Reading a nanobody interface on a bacterial UPF0033 protein

A proline, flanked by a cysteine and a tyrosine, stands where a loop turns into a helix on our target, a bacterial UPF0033 domain-containing protein. Its ring offers a small nonpolar surface, while the helices nearby carry several lysines and an arginine. What should a nanobody bring to such a site?

Target sequence: MALKDQTPTETLDVLGRVCPYPLVLTKKQLEKMASGSILKILCDAPASAEDSIPRFAEKQGYEFESVKLEDKGYWELYIKKS

Starting nanobody: EVQLVESGGGLVQPGGSLRLSCAASGFDLYFYFMSWVRQAPGKGLEWIGRIILHVPPVYNPSLKSLVTISRDNSKNTLYLQMNSLRAEDTATYYCARGGDDITAYGLYGMEYWGQGTTVTVSS

Here is the predicted structure of the unmutated complex.
């Protein structure tokens, strides 16, 4: 079942934030969350949504999915903490 | 486990240059605020600067002309280049990983520290 189709444990709104703060806030939120939890992130910074956040999740071994909402101008990012 | 190990310290003459290294393990240093901090004998801690992601490093204004912070992500290693060294630059130099809360100034929120490497500037 895709992460985007599951109910997230927490949602983090980083719309309007620029590098490095979307990633910084994402790490801070993940540190509070239990293994197996799903974080949904609302992000409109391309460098964060398409690079730093996905790369961080990959390096941590977390599952990652993204949905770009073209009509709204931002991404929904999903991370499952392993 | 998170570990930081500084190296490259030693004796150097005034006017000389030195590059310090900080080898990080247990995490990828690219994704974290990484700082250099120093402590001269009998003095408090002095923040030198920090780096994260591709954002240009931020420096203590009083030291900006003397230092350059860089890293090699393939080696997971942070560097401090120091030039035109003076006797007052004699100190123990630490690298530190900052927490995700950086609302205080440079020294607040450092969660992990290395053991330090000592630089002595003497003729």
């Amino acid at each position: 079942m895709a992460l985007k189709d599951q109910t997230p444990t927490e949602t983090l709104d980083v719309l309007g934030r620029v590098c490095p703060y979307p990633l910084v806030l994402t790490k801070k939120q993940l540190e509070k969350m239990a293994s197996g939890s799903i974080l949904k992130i609302l992000c409109d910074a391309p460098a964060s949504a398409e690079d730093s956040i996905p790369r961080f999740a990959e390096k941590q071994g977390y599952e990652f999915e993204s949905v770009k909402l073209e009509d709204k101008g931002y991404w929904e990012l999903y991370i499952k903490k392993s | 486990e998170v570990q930081l190990v500084e190296s490259g310290g030693g004796l150097v003459q005034p006017g000389g240059s030195l590059r310090l290294s900080c080898a990080a393990s247990g995490f990828d240093l690219y994704f974290y605020f990484m700082s250099w901090v120093r402590q001269a004998p009998g003095k408090g801690l002095e923040w030198i600067g920090r780096i994260i992601l591709h954002v240009p490093p931020v420096y203590n204004p009083s030291l900006k002309s003397l230092v350059t912070i860089s890293r090699d992500n393939s080696k997971n290693t942070l560097y401090l280049q120091m030039n035109s060294l003076r006797a007052e630059d004699t100190a123990t130099y630490y690298c530190a990983r900052g927490g995700d809360d950086i609302t205080a100034y440079g020294l607040y929120g450092m969660e992990y520290w290395g053991q330090g490497t000592t630089v002595t500037v003497s003729s």

Every structure and every change in binding here comes from computation, and none from experiment. Residues are numbered sequentially along each chain, without an antibody numbering scheme.

At the start, the binder's CDR1 loop lays Phe31 against target Leu23, Arg55, Phe56 and Lys59, and Phe33 against target Val24. CDR2 covers target Cys19 and Pro20, while CDR3 reaches target Tyr21, Lys27 and Lys28. Each mutant is made from, and compared with, the best design so far, which we call the template.

1. Q: Is the I102M mutant worth synthesizing if our goal is tighter binding? A: No, it is predicted to bind worse. In the template, Ile102 of CDR3 rests against target Tyr21, but with methionine the binder cannot be placed reliably. A flexible, unbranched chain may sit less well on that ring than a branched one.

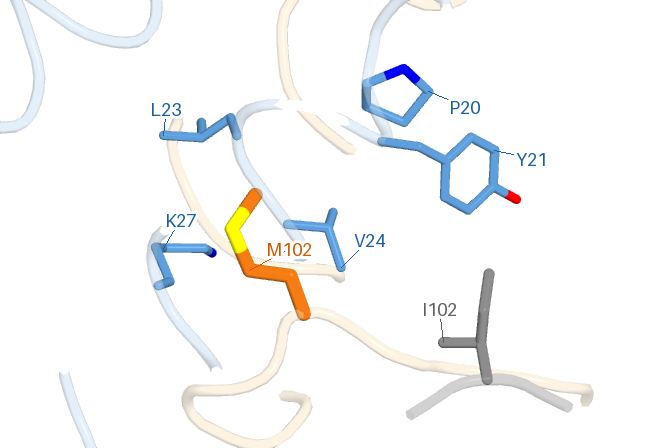
I102M is laid onto the template's pose near target Pro20, Tyr21 and Val24, with the old side chain gray, the new one orange and target residues blue. The close-ups each come from a single predicted structure, whose polar contacts are dashed; some don't hold up in repeat predictions, and the text doesn't count them.

2. Q: Would the nanobody bind better or worse after D101L? A: Worse, according to the prediction. Asp101 in the binder's CDR3 only grazes target Lys28, yet the mutant's binding position is uncertain. Perhaps a negative charge is useful near this lysine-rich surface even without close contact.

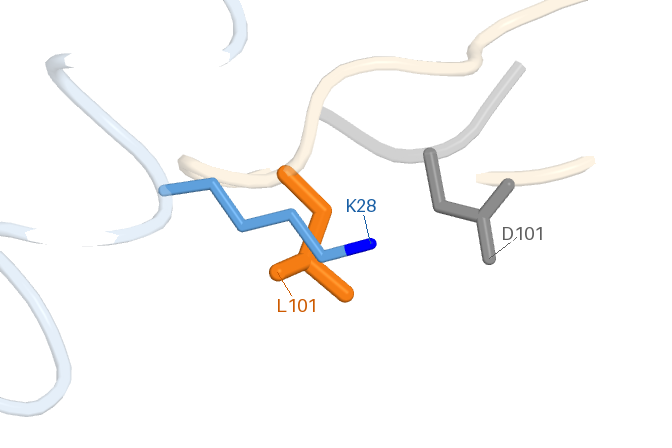
D101L is laid onto the template's pose beside target Lys28.

3. Q: Could V58D together with Y108E weaken the interaction? A: Unlikely; the pair is predicted to strengthen it. Neither binder position, 58 in CDR2 or 108 in CDR3, touches the target consistently before or after, so contacts do not explain the gain. Two added carboxylates might attract the basic site from a distance, though we cannot credit either edit alone. This mutant becomes the template.

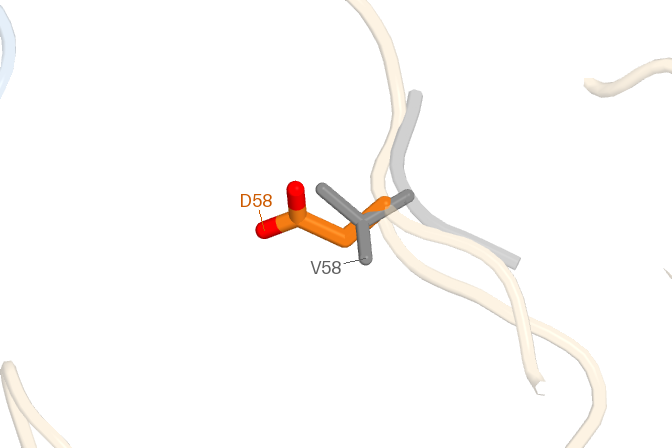
V58D is shown with no target residue close enough to draw.

4. Q: Is I102V worth making for a tighter grip? A: Probably not; computed binding looks unchanged. Binder Ile102 now meets target Tyr21 and Val24, whereas valine meets Pro20 and Tyr21. The smaller branched side chain seems to trade one nonpolar neighbor for another while holding on to the tyrosine. The template keeps isoleucine.

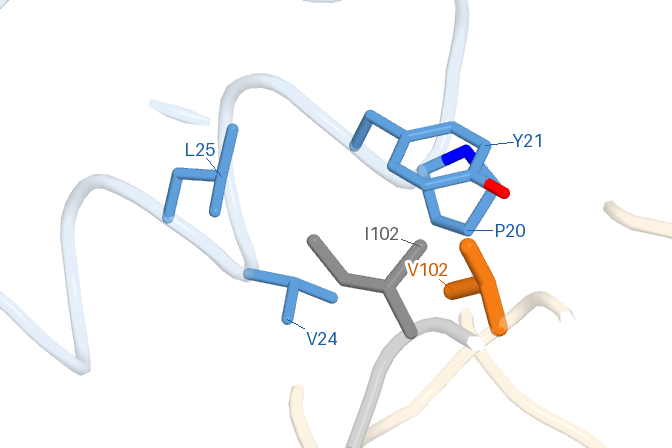
I102V is shown with target Pro20, Tyr21, Val24 and Leu25.

5. Q: Would the nanobody bind better or worse after F31I and I102W? A: Far worse, the prediction says. Binder Phe31 lies against target Leu23, Arg55, Phe56 and Lys59, with a backbone hydrogen bond to Lys27, and binder Ile102 touches Tyr21 and Val24. The mutant has no dependable placement. Losing a broad ring in CDR1 and adding a bulky one in CDR3 could each be responsible.

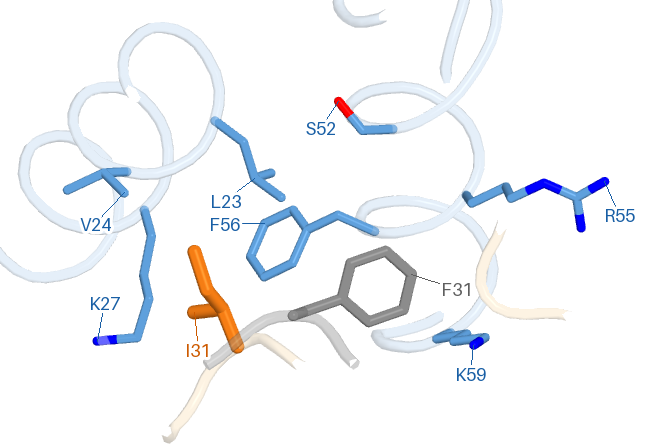
F31I is shown among target Leu23, Lys27, Arg55, Phe56 and Lys59.

6. Q: Could I52F with V55I loosen the hold on the target? A: Yes, it is expected to loosen it greatly. In the binder's CDR2, Ile52 touches target Pro20, and Val55 touches Cys19 and Pro20. Both edits add bulk, and no clear binding arrangement emerges. Crowding around the proline is plausible, but this pair cannot tell us which edit matters.

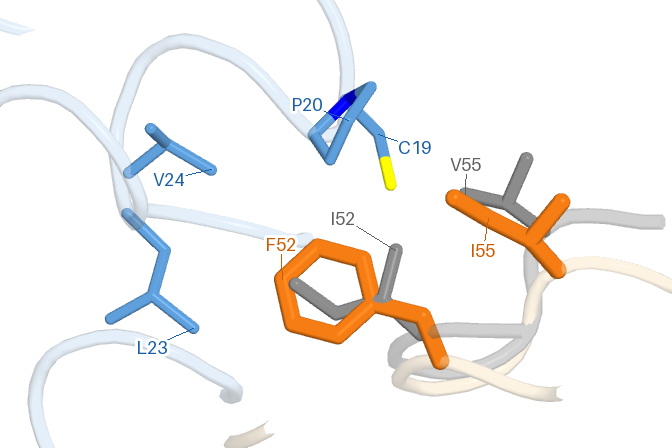
I52F and V55I are shown with target Cys19, Pro20, Leu23 and Val24.

7. Q: If we want higher affinity, should we synthesize F33L? A: No, its predicted binding is much worse. The binder's Phe33 leans on target Val24, and with leucine the complex cannot be modelled with confidence. Leucine is also hydrophobic, so the ring's shape or reach probably counts.

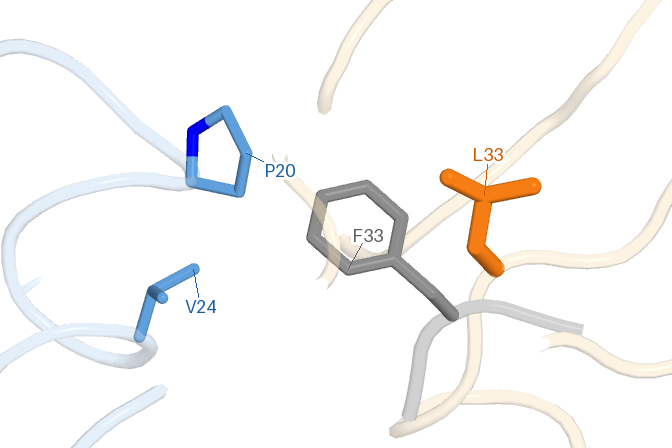
F33L is shown beside target Pro20 and Val24.

8. Q: And after F33V, would it bind better or worse? A: Much worse, as computed. Valine is shorter still than the ring that meets target Val24, and again the binder's placement is unresolved. Two smaller aliphatic replacements now suggest that this CDR1 position has space that needs filling.

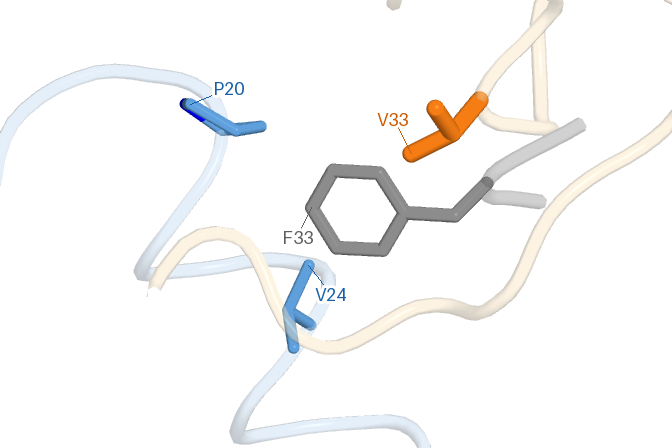
F33V is shown beside target Pro20 and Val24.

9. Q: Could I52F by itself weaken the interaction? A: Yes, the predicted loss is large. Binder Ile52 sits against target Pro20, and phenylalanine leaves no trustworthy model of that contact. This edit is thus damaging without V55I, whose own effect stays unknown. The ring is probably too large or too flat for the space isoleucine occupies.

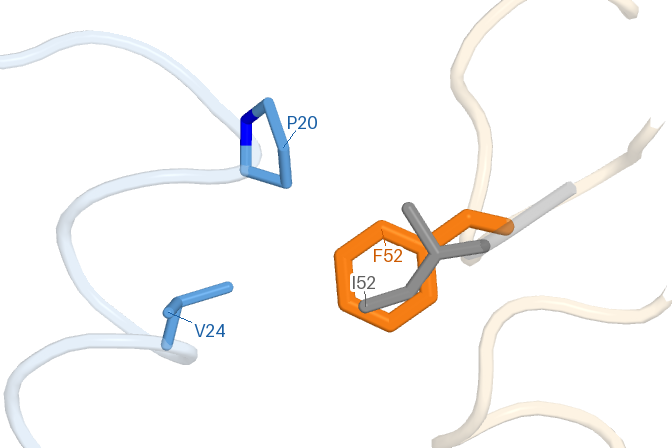
I52F is shown with target Pro20 and Val24.

10. Q: Is H54Y worth synthesizing for tighter binding? A: Probably not; modelled binding is about the same. His54 in the binder's CDR2 has no lasting target contact, while tyrosine reaches target Cys19 and Ala47. Elsewhere, binder Tyr30 gains a hydrogen bond to target Arg55, and binder Ile102 loses touch with target Val24. The changes may cancel, a reminder that new contacts need not improve a design. The template keeps histidine.

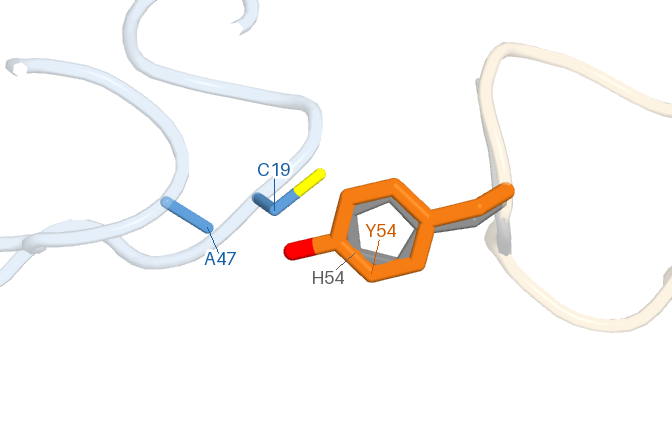
H54Y is shown with target Cys19 and Ala47.

11. Q: Would the nanobody bind better or worse with F33W and I102L? A: It is predicted to bind far worse. In the template, Phe33 and Ile102 both touch target Val24, and Ile102 also touches Tyr21; the mutant finds no convincing position. Tryptophan may overfill position 33, although this mutant alone cannot separate the edits.

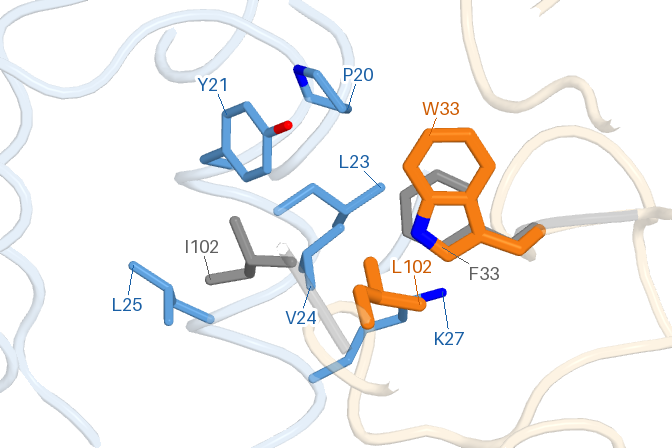
F33W and I102L are laid onto the template's pose near target Pro20, Tyr21 and Val24.

12. Q: Could V55K plus D100I weaken binding? A: Yes, and heavily, by the prediction. Binder Val55 covers target Cys19 and Pro20, while binder Asp100 forms a salt bridge with target Lys27, despite the like charge of target Glu31 nearby. The mutant's contacts cannot be read reliably. One edit brings charge to a nonpolar patch and the other removes it from an ion pair, so either could be costly.

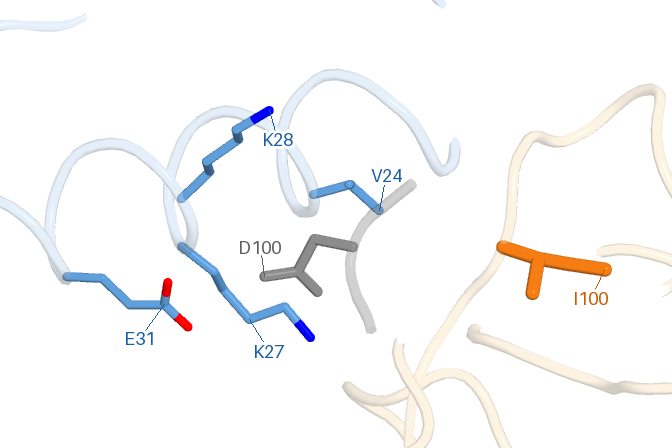
D100I is laid onto the template's pose near target Val24, Lys27, Lys28 and Glu31.

13. Q: Does F31E merit synthesis if affinity is the goal? A: No, we expect far weaker binding. The binder's Phe31 ring lies among target Leu23, Phe56, Arg55 and Lys59, and with glutamate no well-defined complex appears. Why would two basic neighbors not welcome an acid? Arginine and lysine have long nonpolar stems, which here probably join the leucine and phenylalanine in lining a hydrophobic seat.

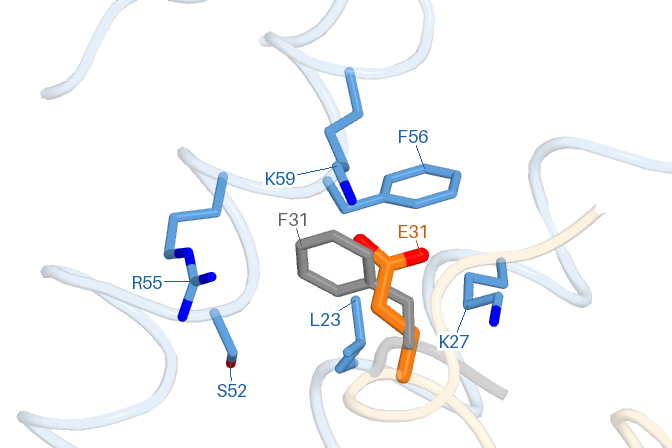
F31E is shown among target Leu23, Arg55, Phe56 and Lys59.

14. Q: Would the nanobody bind better or worse after I102L alone? A: Neither; binding is predicted to be similar. Leucine keeps the contact with target Tyr21 but not Val24, and binder Tyr30 gains a hydrogen bond to target Arg55. This tolerance points to F33W as the likelier cause of the loss in mutant 11. The template is unchanged.

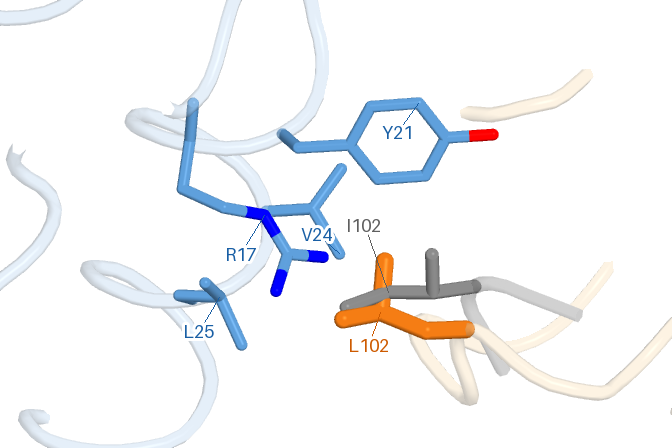
I102L is shown with target Arg17, Tyr21, Val24 and Leu25.

15. Q: Could F31P with H54S weaken the interaction? A: Yes, computed binding falls sharply. Binder His54 has no stable target partner to lose, whereas Phe31 has its ring contacts and its backbone hydrogen bond to target Lys27. The mutant's placement is doubtful. Proline, which removes the aromatic ring and constrains the backbone, is the stronger suspect, but neither edit is tested alone.

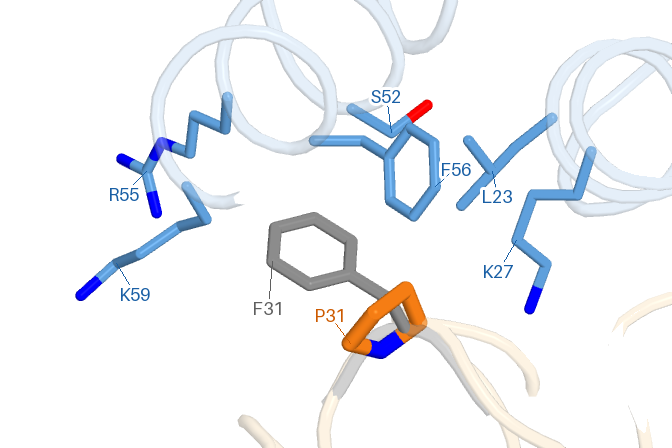
F31P is laid onto the template's pose among target Leu23, Lys27, Arg55, Phe56 and Lys59.

16. Q: Is M110L worth synthesizing if we want tighter binding? A: Yes, it is predicted to bind far better. Neither methionine nor leucine at this CDR3 position keeps contact with the target, but binder Phe33 gains a contact with target Pro20. Leucine may adjust the packing within the nanobody and so present that ring better, though this is only an inference. The mutant becomes the template.

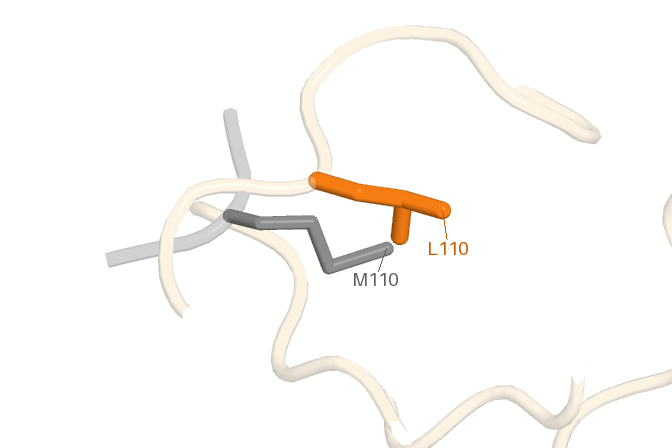
M110L is shown with no target residue near enough to draw.

17. Q: Would the nanobody bind better or worse after T103E? A: Better, according to the prediction. This CDR3 position has no persistent target contact as threonine or as glutamate. Elsewhere, binder Asp28 gains packing against target Lys59, and binder Phe33 against target Val24. The extra negative charge may favor the basic surface at long range. This edit is kept.

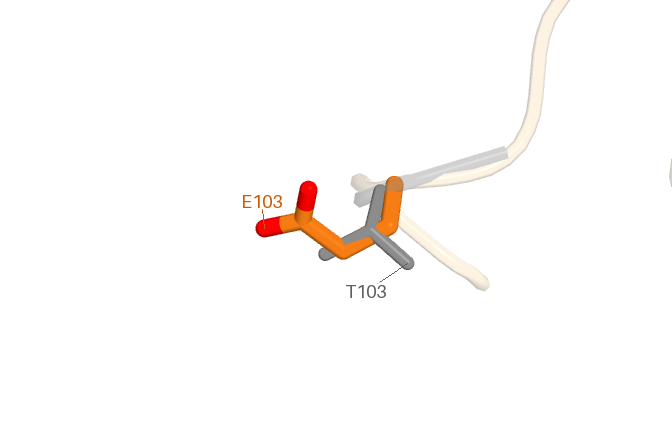
T103E is shown with no target residue close enough to draw.

The best design overall is mutant 17, which carries V58D, T103E, Y108E and M110L. It is predicted to bind far better than the start, and its interface is modelled with confidence.

Final nanobody: EVQLVESGGGLVQPGGSLRLSCAASGFDLYFYFMSWVRQAPGKGLEWIGRIILHVPPDYNPSLKSLVTISRDNSKNTLYLQMNSLRAEDTATYYCARGGDDIEAYGLEGLEYWGQGTTVTVSS

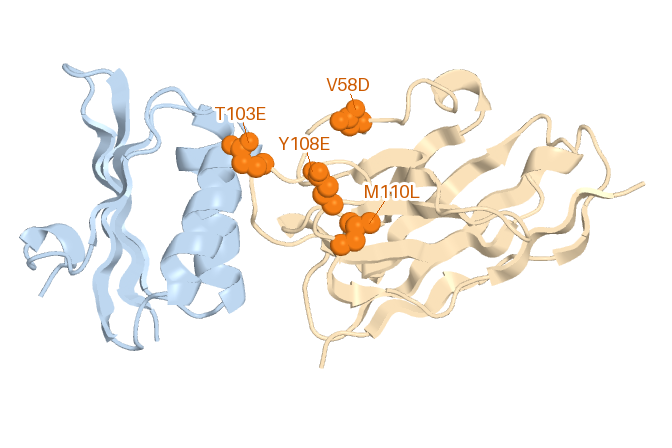
The whole final complex is shown with the target pale blue, the binder pale orange and the side chains that differ from the start as orange spheres.

So what does this target want from a binder? The predictions favor a closely fitted hydrophobic center. In CDR1, that means Phe31 against target Leu23, Arg55, Phe56 and Lys59, and Phe33 against target Pro20 and Val24. In CDR2, the aliphatic Ile52, Leu53 and Val55 gather around target Pro20, although only Ile52 is tested alone. In CDR3, position 102 meets target Tyr21 and does about equally well with isoleucine, valine or leucine.

Around that center, the predictions favor negative charge. The best design keeps salt bridges from binder Asp28 to target Lys59 and from binder Asp100 to target Lys27. It also retains Asp101 and adds acids at position 103 and, as a pair, at 58 and 108. Leucine is favored at binder position 110, so residues outside the contact surface deserve attention too.

The predictions argue against giving up either phenylalanine, even for an acid beside basic residues, and against phenylalanine at binder position 52, leucine at 101 or methionine at 102. They also disfavor charging position 55 while removing the acid at 100.